# Editing a minibinder along a target strand and helix

The starting design is a 65-residue minibinder that lays its third strand alongside a strand of its target and rests its helix against a target helix. The target is a Francisellaceae protein, or possibly one domain of it, described as required for attachment to host cells.

Target sequence: MKKLTLLLVTNTTKAKAYDVNGFKYSHIEDLEHPQSRLKAQQLTSDSPGNYQSRKFIPASDPHKQEHIHFAKVVIEFIKEAVDKKHYKQVILCAEPYFYGLLRQFFTPILKPLVVKVIEKDYIPLPEHKLNETIEAIIHEPF

Starting binder sequence: GPYYIRAYREGDRIVAEISEDPNFPDLILILRRREDSDDEELIREAIRRARRRILELYRAYLEGQ

Modelled complex:
């Protein structure tokens, strides 16, 4: 791999980004998205009067909204990184459900840059296993 | 409401927490320290990145509403 590449490992709650140049890589940034939206609902649910007094209950799944919000944050991170660092390629290792969300927000500029998608959740891997996986990816021809 | 940023060193990491409520982070940004890192500069960089993420977080919530 000879082109400057952004490698992103992500699922619904975390993303890990790496700068890949040839066969070397370095960590750029982690992003974590706690599912903190439910903490306000949990406090309300622990008070039955408050929960029962609500006249309107949202129809949407609050976890799905948080996943969609994080997907948009991840896409904006990729767009900024590509624009500022001039990455020629993007490799995306994304948990399958989350990849489905991410691809809805690909722009025409980003879509051709995404040269490889691995639909695996690598976030839970121990650090040494993740490093081995990244090494295997960057040494593999496309 | 307003978003708060709290940035600090935690071991080999620089952490920036972005939140509407300081007790409940909405987004956490993490940079790794290198052996030759200037912690003060990394904290400033983390805050700069966190400020940019606030704009993206705000946009994401508005478009998701």
């Amino acid at each position: 791999m000879k082109k400057l590449t952004l490698l992103l490992v992500t699922n619904t709650t975390k993303a890990k980004a790496y700068d890949v140049n040839g066969f070397k890589y370095s960590h750029i940034e982690d992003l974590e998205h706690p599912q903190s939206r439910l903490k306000a609902q949990q406090l309300t649910s622990d008070s039955p009067g408050n929960y029962q007094s609500r006249k309107f209950i949202p129809a949407s799944d609050p976890h799905k909204q948080e996943h969609i919000h994080f997907a948009k944050v991840v896409i904006e991170f990729i767009k900024e990184a590509v624009d500022k660092k001039h990455y020629k390629q993007v490799i995306l290792c994304a948990e399958p459900y989350f990849y489905g969300l991410l691809r809805q927000f690909f722009t025409p500029i980003l879509k051709p840059l995404v040269v490889k998608v691995i639909e695996k959740d690598y976030i839970p891997l121990p650090e040494h296993k993740l490093n081995e996986t990244i090494e295997a990816i960057i040494h593999e021809p496309f | 409401g307003p978003y708060y940023i709290r940035a600090y060193r935690e071991g080999d990491r620089i952490v920036a927490e972005i939140s509407e409520d300081p007790n409940f982070p909405d987004l956490i940004l993490i940079l790794r320290r290198r052996e030759d890192s200037d912690d003060e500069e990394l904290i400033r960089e983390a805050i700069r990145r966190a400020r940019r993420r606030i704009l993206e977080l705000y946009r994401a919530y508005l478009e998701g509403q």

All structures and binding changes here are computed predictions, not laboratory measurements.

Along the paired strands, binder Ile28 and Ile30 form backbone hydrogen bonds with target Glu32 and Asp30. Arginines on the binder's helix meet target Glu29, Glu76 and Glu80, while binder Ala60 and Tyr61 lie against target Lys72 and His69. Each variant makes one edit to the working design, meaning the best binder so far.

## The binder's helix and the neighbouring strand

Binder Glu63, on the helix, only grazes target Lys72. Would the Glu63Phe variant be expected to bind less well than the starting design?

Prediction: Yes, far less well. The binder can no longer be placed reliably. Losing a negative charge near the lysine, or exposing an aromatic ring, may be responsible, though so slight a contact hardly explains the size of the drop.

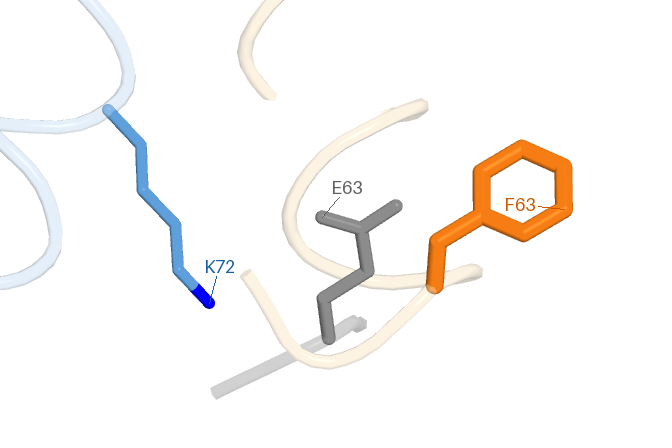
Glu63Phe overlaid on the starting pose near target Lys72, with the old side chain gray, the new one orange and target residues blue. Dashes in these pictures mark polar contacts in a single prediction; the discussion ignores those that don't recur across predictions.

Binder Leu27, on the third strand, rests against target Phe70 and Val73. Does Leu27His leave predicted affinity intact?

Prediction: No, affinity drops sharply, and no dependable arrangement emerges. A polar imidazole ring is probably a poor substitute for leucine against these hydrophobic side chains.

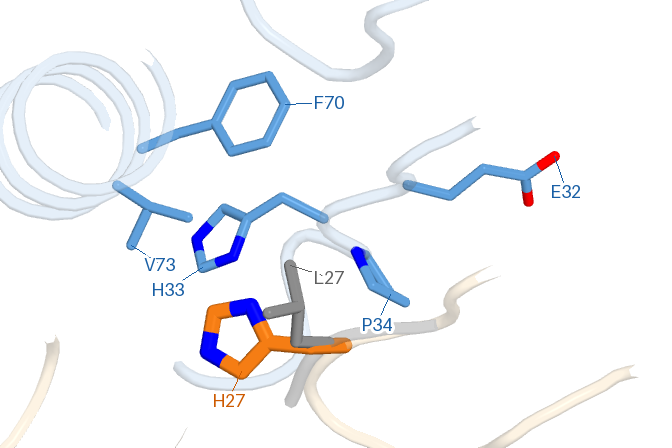
Leu27His overlaid on the starting pose, with target His33, Phe70 and Val73.

Binder Arg59, on the helix, forms a salt bridge with target Glu76. Hypothetically, would Arg59His make binding worse or better?

Prediction: Much worse, with the binder's placement left uncertain. Histidine is shorter and mostly uncharged, so it presumably complements the acidic target helix less well.

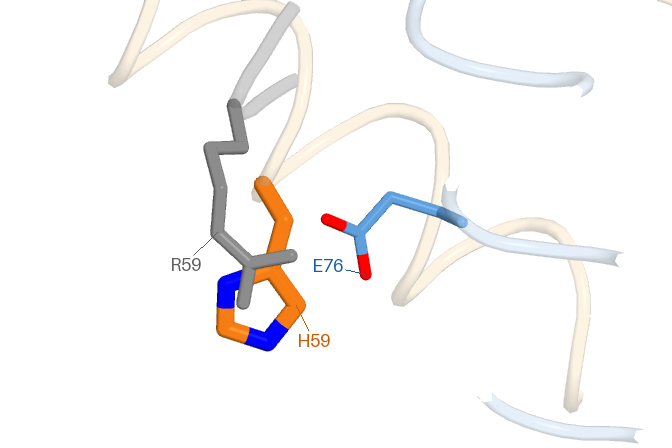
Arg59His beside target Glu76.

## The paired strands and their surroundings

Binder Glu20 lies in a loop and makes no lasting contact with the target. Does Glu20Gly give better predicted affinity than the working design has?

Prediction: No, poorer affinity. Glycine makes no lasting contact either, but the binder shifts: its Asp26, Leu27 and Glu56 lose, respectively, a hydrogen bond to target His33 and packing against target Phe70 and Glu76. A more flexible loop may unsettle the strand that follows it.

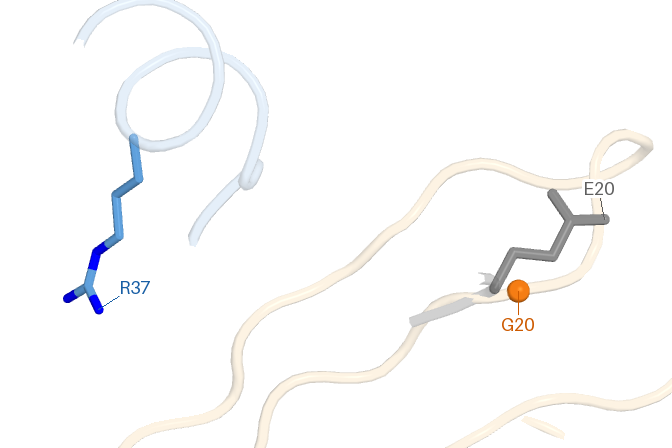
Glu20Gly, shown with target Arg37.

Binder Ile28 pairs its backbone with target Glu32 and leans on target Pro34. Would the Ile28Thr variant be expected to bind less well than the working design?

Prediction: No, about as well, and the edit is not kept. Threonine preserves the pairing but loses the proline contact. Binder Asp26 also loses its hydrogen bond to target His33, and binder Arg52 its packing against target Glu80. The backbone seems to matter more than the side chain here.

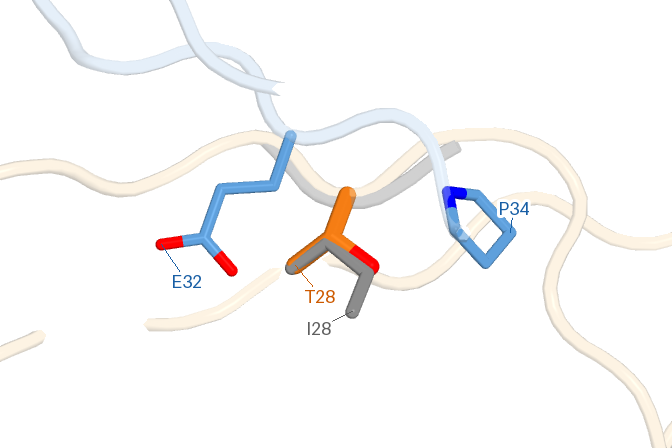
Ile28Thr beside target Glu32 and Pro34.

Binder Arg13, on the second strand, has no consistent target partner. Does Arg13Tyr leave modelled affinity intact?

Prediction: No, affinity falls steeply, and the complex has no reliable geometry. The starting contacts do not explain this, although losing positive charge near an acidic surface could contribute.

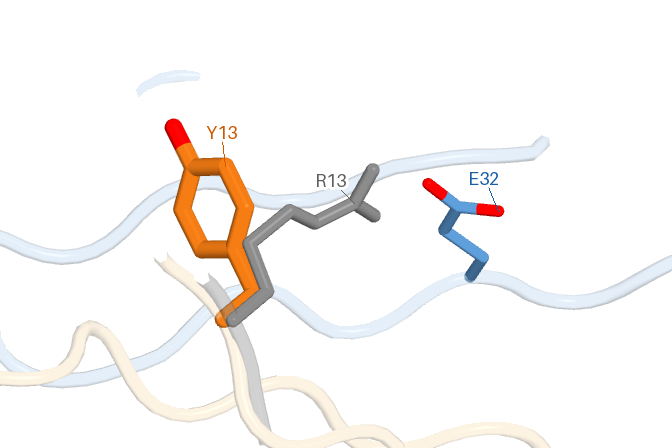
Arg13Tyr overlaid on the starting pose, with target Glu32.

From the helix, binder Arg49 hydrogen-bonds to the backbone of target Ile28 and forms a salt bridge with target Glu29. Hypothetically, would Arg49Met weaken binding or strengthen it?

Prediction: Weaken it greatly. No trustworthy placement is found. Methionine is long but offers neither charge nor a side-chain hydrogen-bond donor, so the helix probably loses a tether to the target strand.

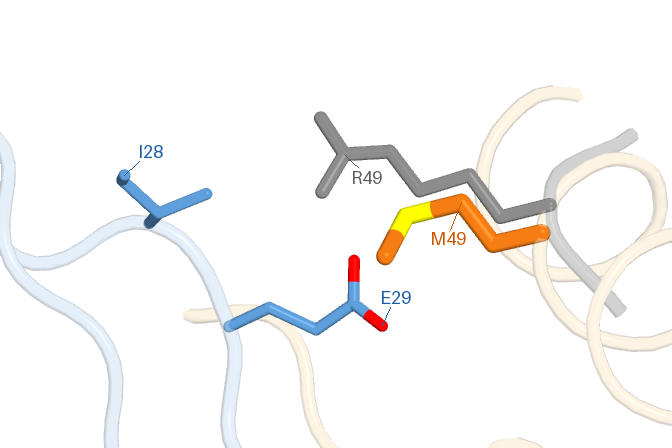
Arg49Met overlaid on the starting pose, with target Ile28 and Glu29.

The working design is still the starting one, with binder Leu27 against target Phe70 and Val73. Does Leu27Tyr give it better predicted affinity?

Prediction: No, far poorer affinity, and where the binder sits becomes unclear. The large ring and its hydroxyl may be hard to accommodate where leucine fits.

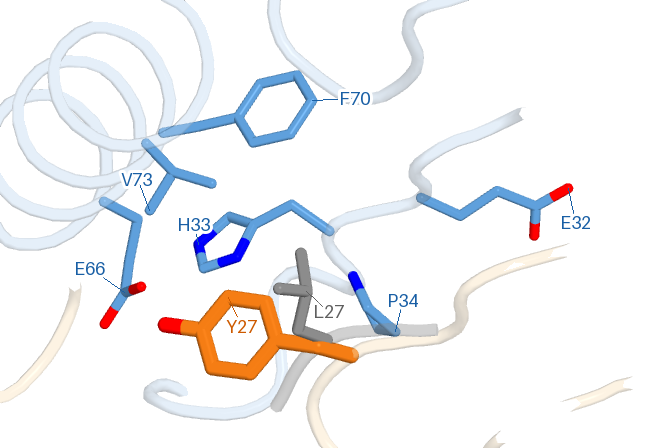
Leu27Tyr overlaid on the starting pose, with target His33, Glu66, Phe70 and Val73.

Binder Ile30 pairs its backbone with target Asp30 and lies against target Asp30 and Glu32. Would the Ile30Thr variant be expected to bind less well than the working design?

Prediction: No, it would bind better, and Ile30Thr joins the working design. Threonine keeps the backbone bond and gives up the packing, while binder Arg53 gains contact with target Leu31. A small polar side chain that still favors a strand plausibly suits these acidic neighbours better.

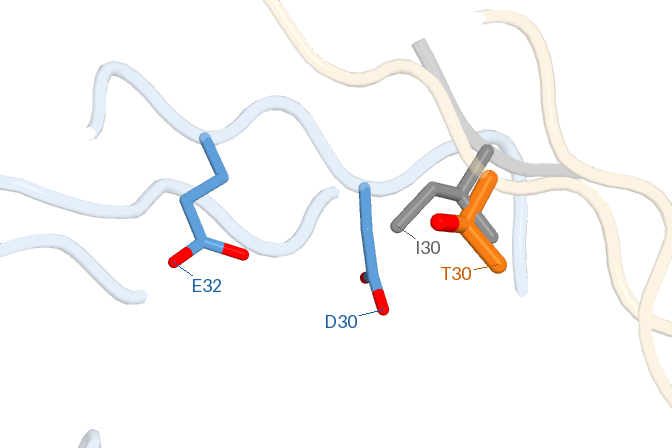
Ile30Thr beside target Asp30 and Glu32.

## Between the target's strand and helix

With Thr30 in place, binder Leu27 touches target His33 and Phe70. Does Leu27Phe leave predicted affinity intact?

Prediction: No, affinity drops a long way. The ring reaches target Leu31 and Val73 as well, but binder Leu29 loses target Leu31, binder Ala60 loses target His69, and binder Glu63 approaches the like charge of target Glu76. The added bulk appears to displace neighbouring contacts.

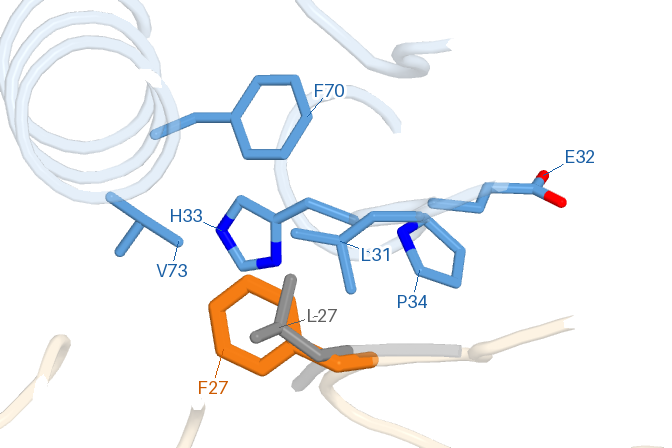
Leu27Phe among target Leu31, His33, Phe70 and Val73.

Binder Leu29, on the third strand, sits against target Glu29 and Leu31. Hypothetically, would Leu29Val make binding worse or better?

Prediction: Better, so the working design now carries Leu29Val + Ile30Thr. Valine touches only target Glu29, but binder Leu57 now meets target His33 and His69, and binder Thr30 settles against target Asp30. The shorter, strand-favoring side chain may let the binder's helix draw closer.

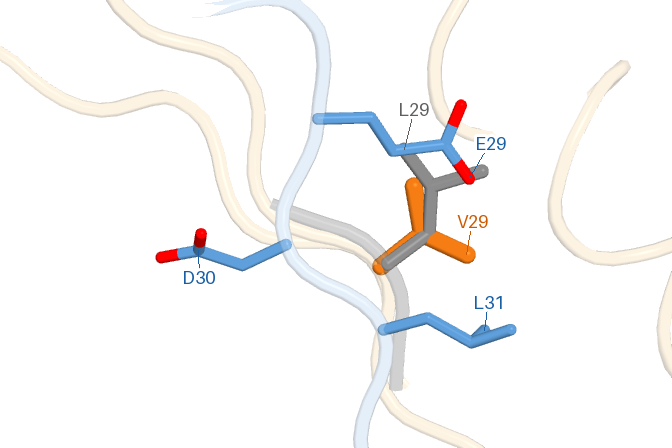
Leu29Val beside target Glu29, Asp30 and Leu31.

Binder Leu27 now rests on target His33 alone. Does Leu27Val give better computed affinity than the working design has?

Prediction: No, much poorer affinity. Valine merely brushes target Leu31 and Glu32, and the binder shifts. It is probably too short to maintain the histidine contact.

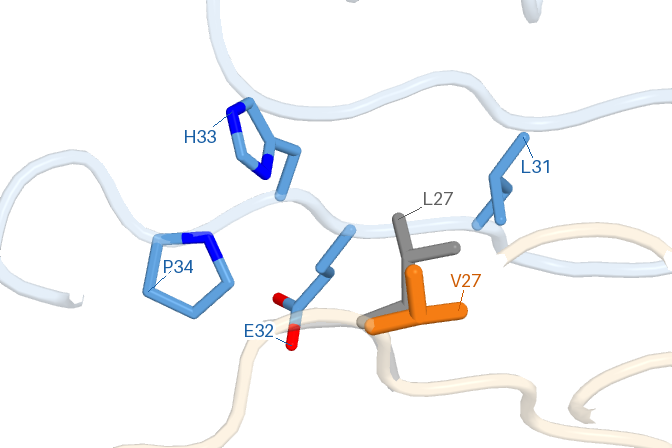
Leu27Val with target Leu31, Glu32, His33 and Pro34.

Leu27Met replaces the same binder leucine against target His33. Would this variant be expected to bind less well than the working design?

Prediction: No, about as well, and leucine stays. Methionine holds on to target His33 and also touches target Glu32. Its flexible, nonpolar chain seems to supply enough reach without the bulk of a ring.

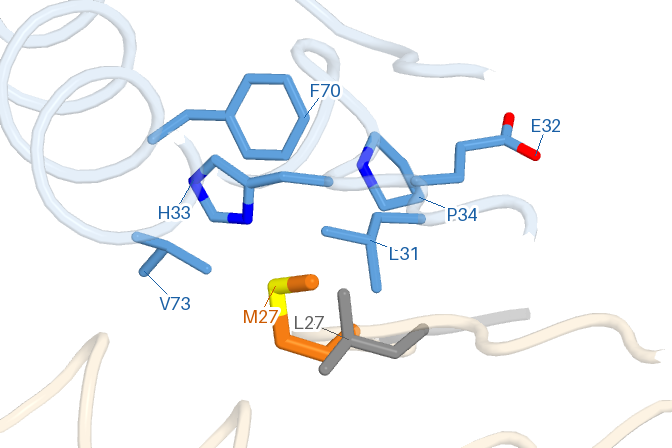
Leu27Met among target Glu32, His33, Phe70 and Val73.

## The helix end at target His69

Binder Tyr61, near the end of the helix, lies against target His69. Does Tyr61Asn leave predicted affinity intact?

Prediction: No, affinity drops heavily. Asparagine still touches the histidine, so contact alone does not explain the difference. The broad aromatic surface of tyrosine may provide packing that a small amide cannot.

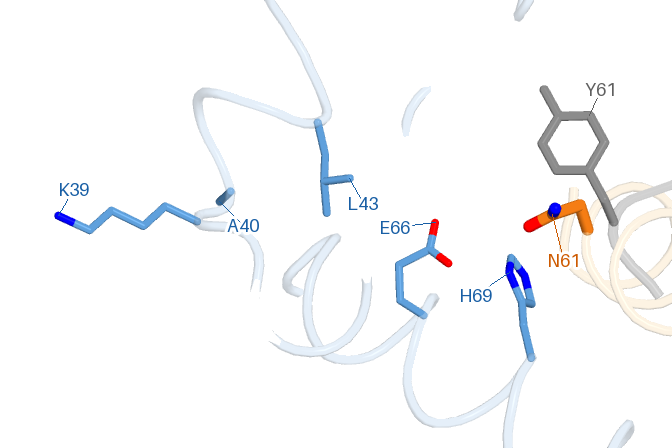
Tyr61Asn with target Lys39, Leu43, Glu66 and His69.

Tyr61Gly removes that side chain from its place against target His69 altogether. Hypothetically, would binding be worse or better?

Prediction: Far worse. Glycine scarcely reaches the histidine, and binder Leu27 loses target His33, although binder Arg49 gains packing against target Glu29. Loss of the ring is again a likely cause, and glycine may also loosen the helix.

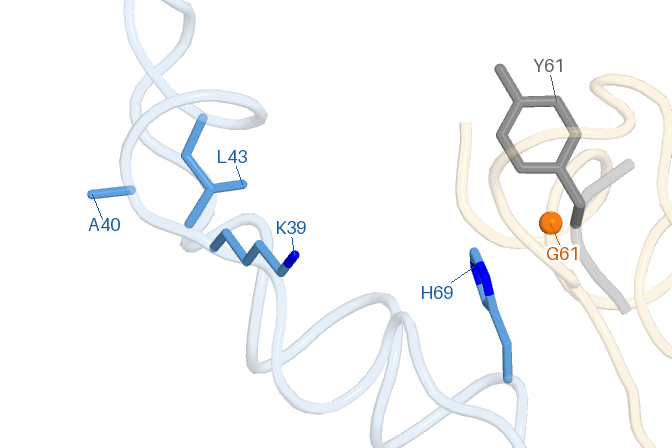
Tyr61Gly with target Lys39, Ala40, Leu43 and His69.

## The strand beside target His33

Binder Asp26, on the third strand, hydrogen-bonds through its backbone to target His33. Does Asp26Gln give better predicted affinity than the working design has?

Prediction: Yes, better affinity, and the working design becomes Asp26Gln + Leu29Val + Ile30Thr. Glutamine keeps the same backbone bond, so the contacts offer no explanation. Removing a negative charge near an acidic target strand is one possibility.

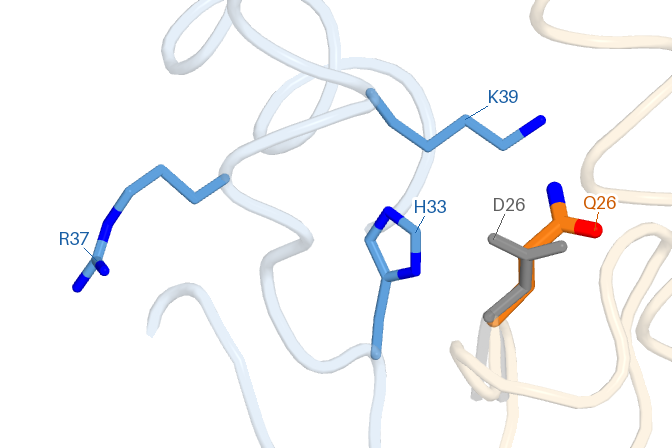
Asp26Gln with target His33, Arg37 and Lys39.

Binder Val29 touches target Glu29. Would the Val29Leu variant, which restores the starting residue, be expected to bind less well than the working design?

Prediction: Yes, less well, so valine stays. Leucine regains target Leu31, binder Leu27 regains target Phe70, and binder Arg59 pairs with target Glu76. However, binder Leu57 leaves target His33 and His69, binder Glu63 loses a salt bridge to target Lys72, and binder Glu56 nears the like-charged target Glu80. This supports the idea that side-chain size here governs how the helix sits.

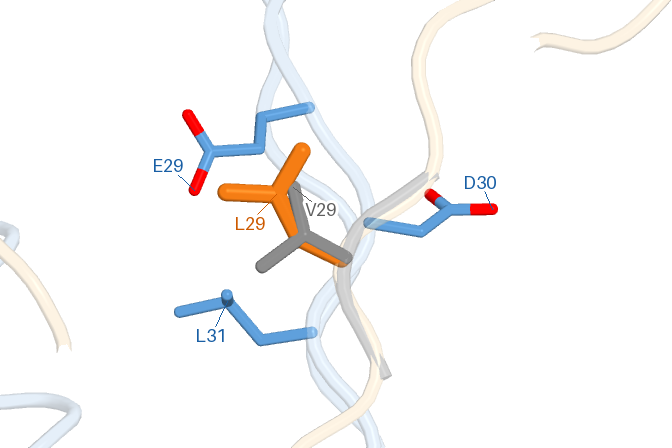
Val29Leu beside target Glu29, Asp30 and Leu31.

Binder Leu27 rests on target His33, now with Gln26 and Val29 on its own strand. Does Leu27Phe leave predicted affinity intact in this setting?

Prediction: No, affinity drops. The ring touches target Leu31, Glu32, His33, Phe70 and Val73, and binder Arg49 gains packing against target Glu29. Yet binder Arg53 loses its salt bridge to target Glu29 and its contact with target Leu31, and binder Arg52 stops packing against target Glu80. Again, the ring seems to gain its contacts at its neighbours' expense.

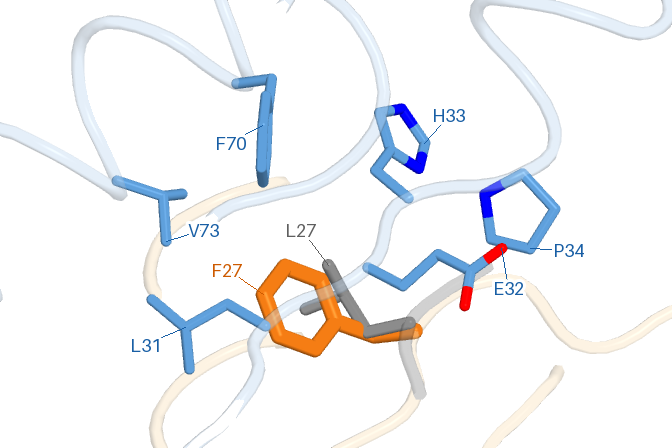
Leu27Phe among target Leu31, Glu32, His33, Phe70 and Val73.

## The whole interface

The best design overall is Asp26Gln + Leu29Val + Ile30Thr. It is predicted to bind far better than the starting design, and its interface is modelled with confidence.

Final binder sequence: GPYYIRAYREGDRIVAEISEDPNFPQLIVTLRRREDSDDEELIREAIRRARRRILELYRAYLEGQ

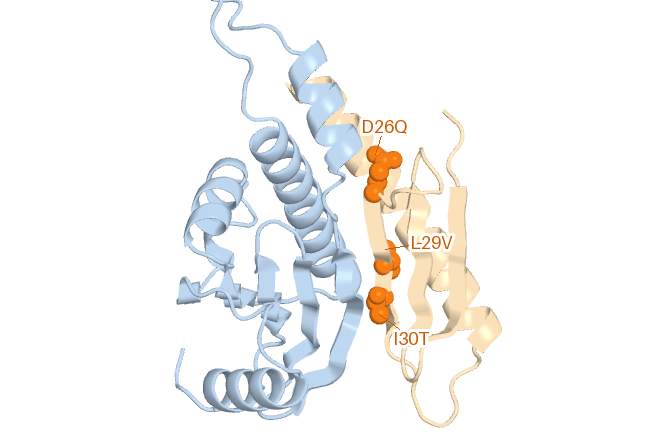
The final complex, with the target pale blue, the binder pale orange and the side chains that differ from the start as orange spheres.

The predictions favor a binder strand whose backbone pairs with target Asp30 and Glu32. Along that binder strand, they prefer neutral glutamine to aspartate at position 26, compact valine to leucine at 29, and polar threonine to isoleucine at 30. Position 28 accepts isoleucine or threonine. Position 27, against target His33, calls for leucine or methionine: valine appears too short, and histidine, tyrosine and phenylalanine all lower predicted affinity.

On the binder's helix, the predictions favor arginines facing the target's acidic residues. Binder Arg49, Arg52 and Arg53 engage target Glu29 and Glu80, while binder Leu57, Ala60 and the aromatic Tyr61 gather around target His69. At the edges, binder Glu63 pairs with target Lys72, and binder Arg13 and Arg32 with target Glu127. Several of these roles rest on modelled contacts alone, without a variant to test them.

The predictions disfavor the tested replacements of binder Arg13, Arg49 and Arg59 with uncharged residues, a small side chain at binder position 61, phenylalanine at 63 and glycine in the loop at 20. Across the interface, they favor side chains that let strand and helix sit on the target together, even when a bulkier residue would make more contacts of its own.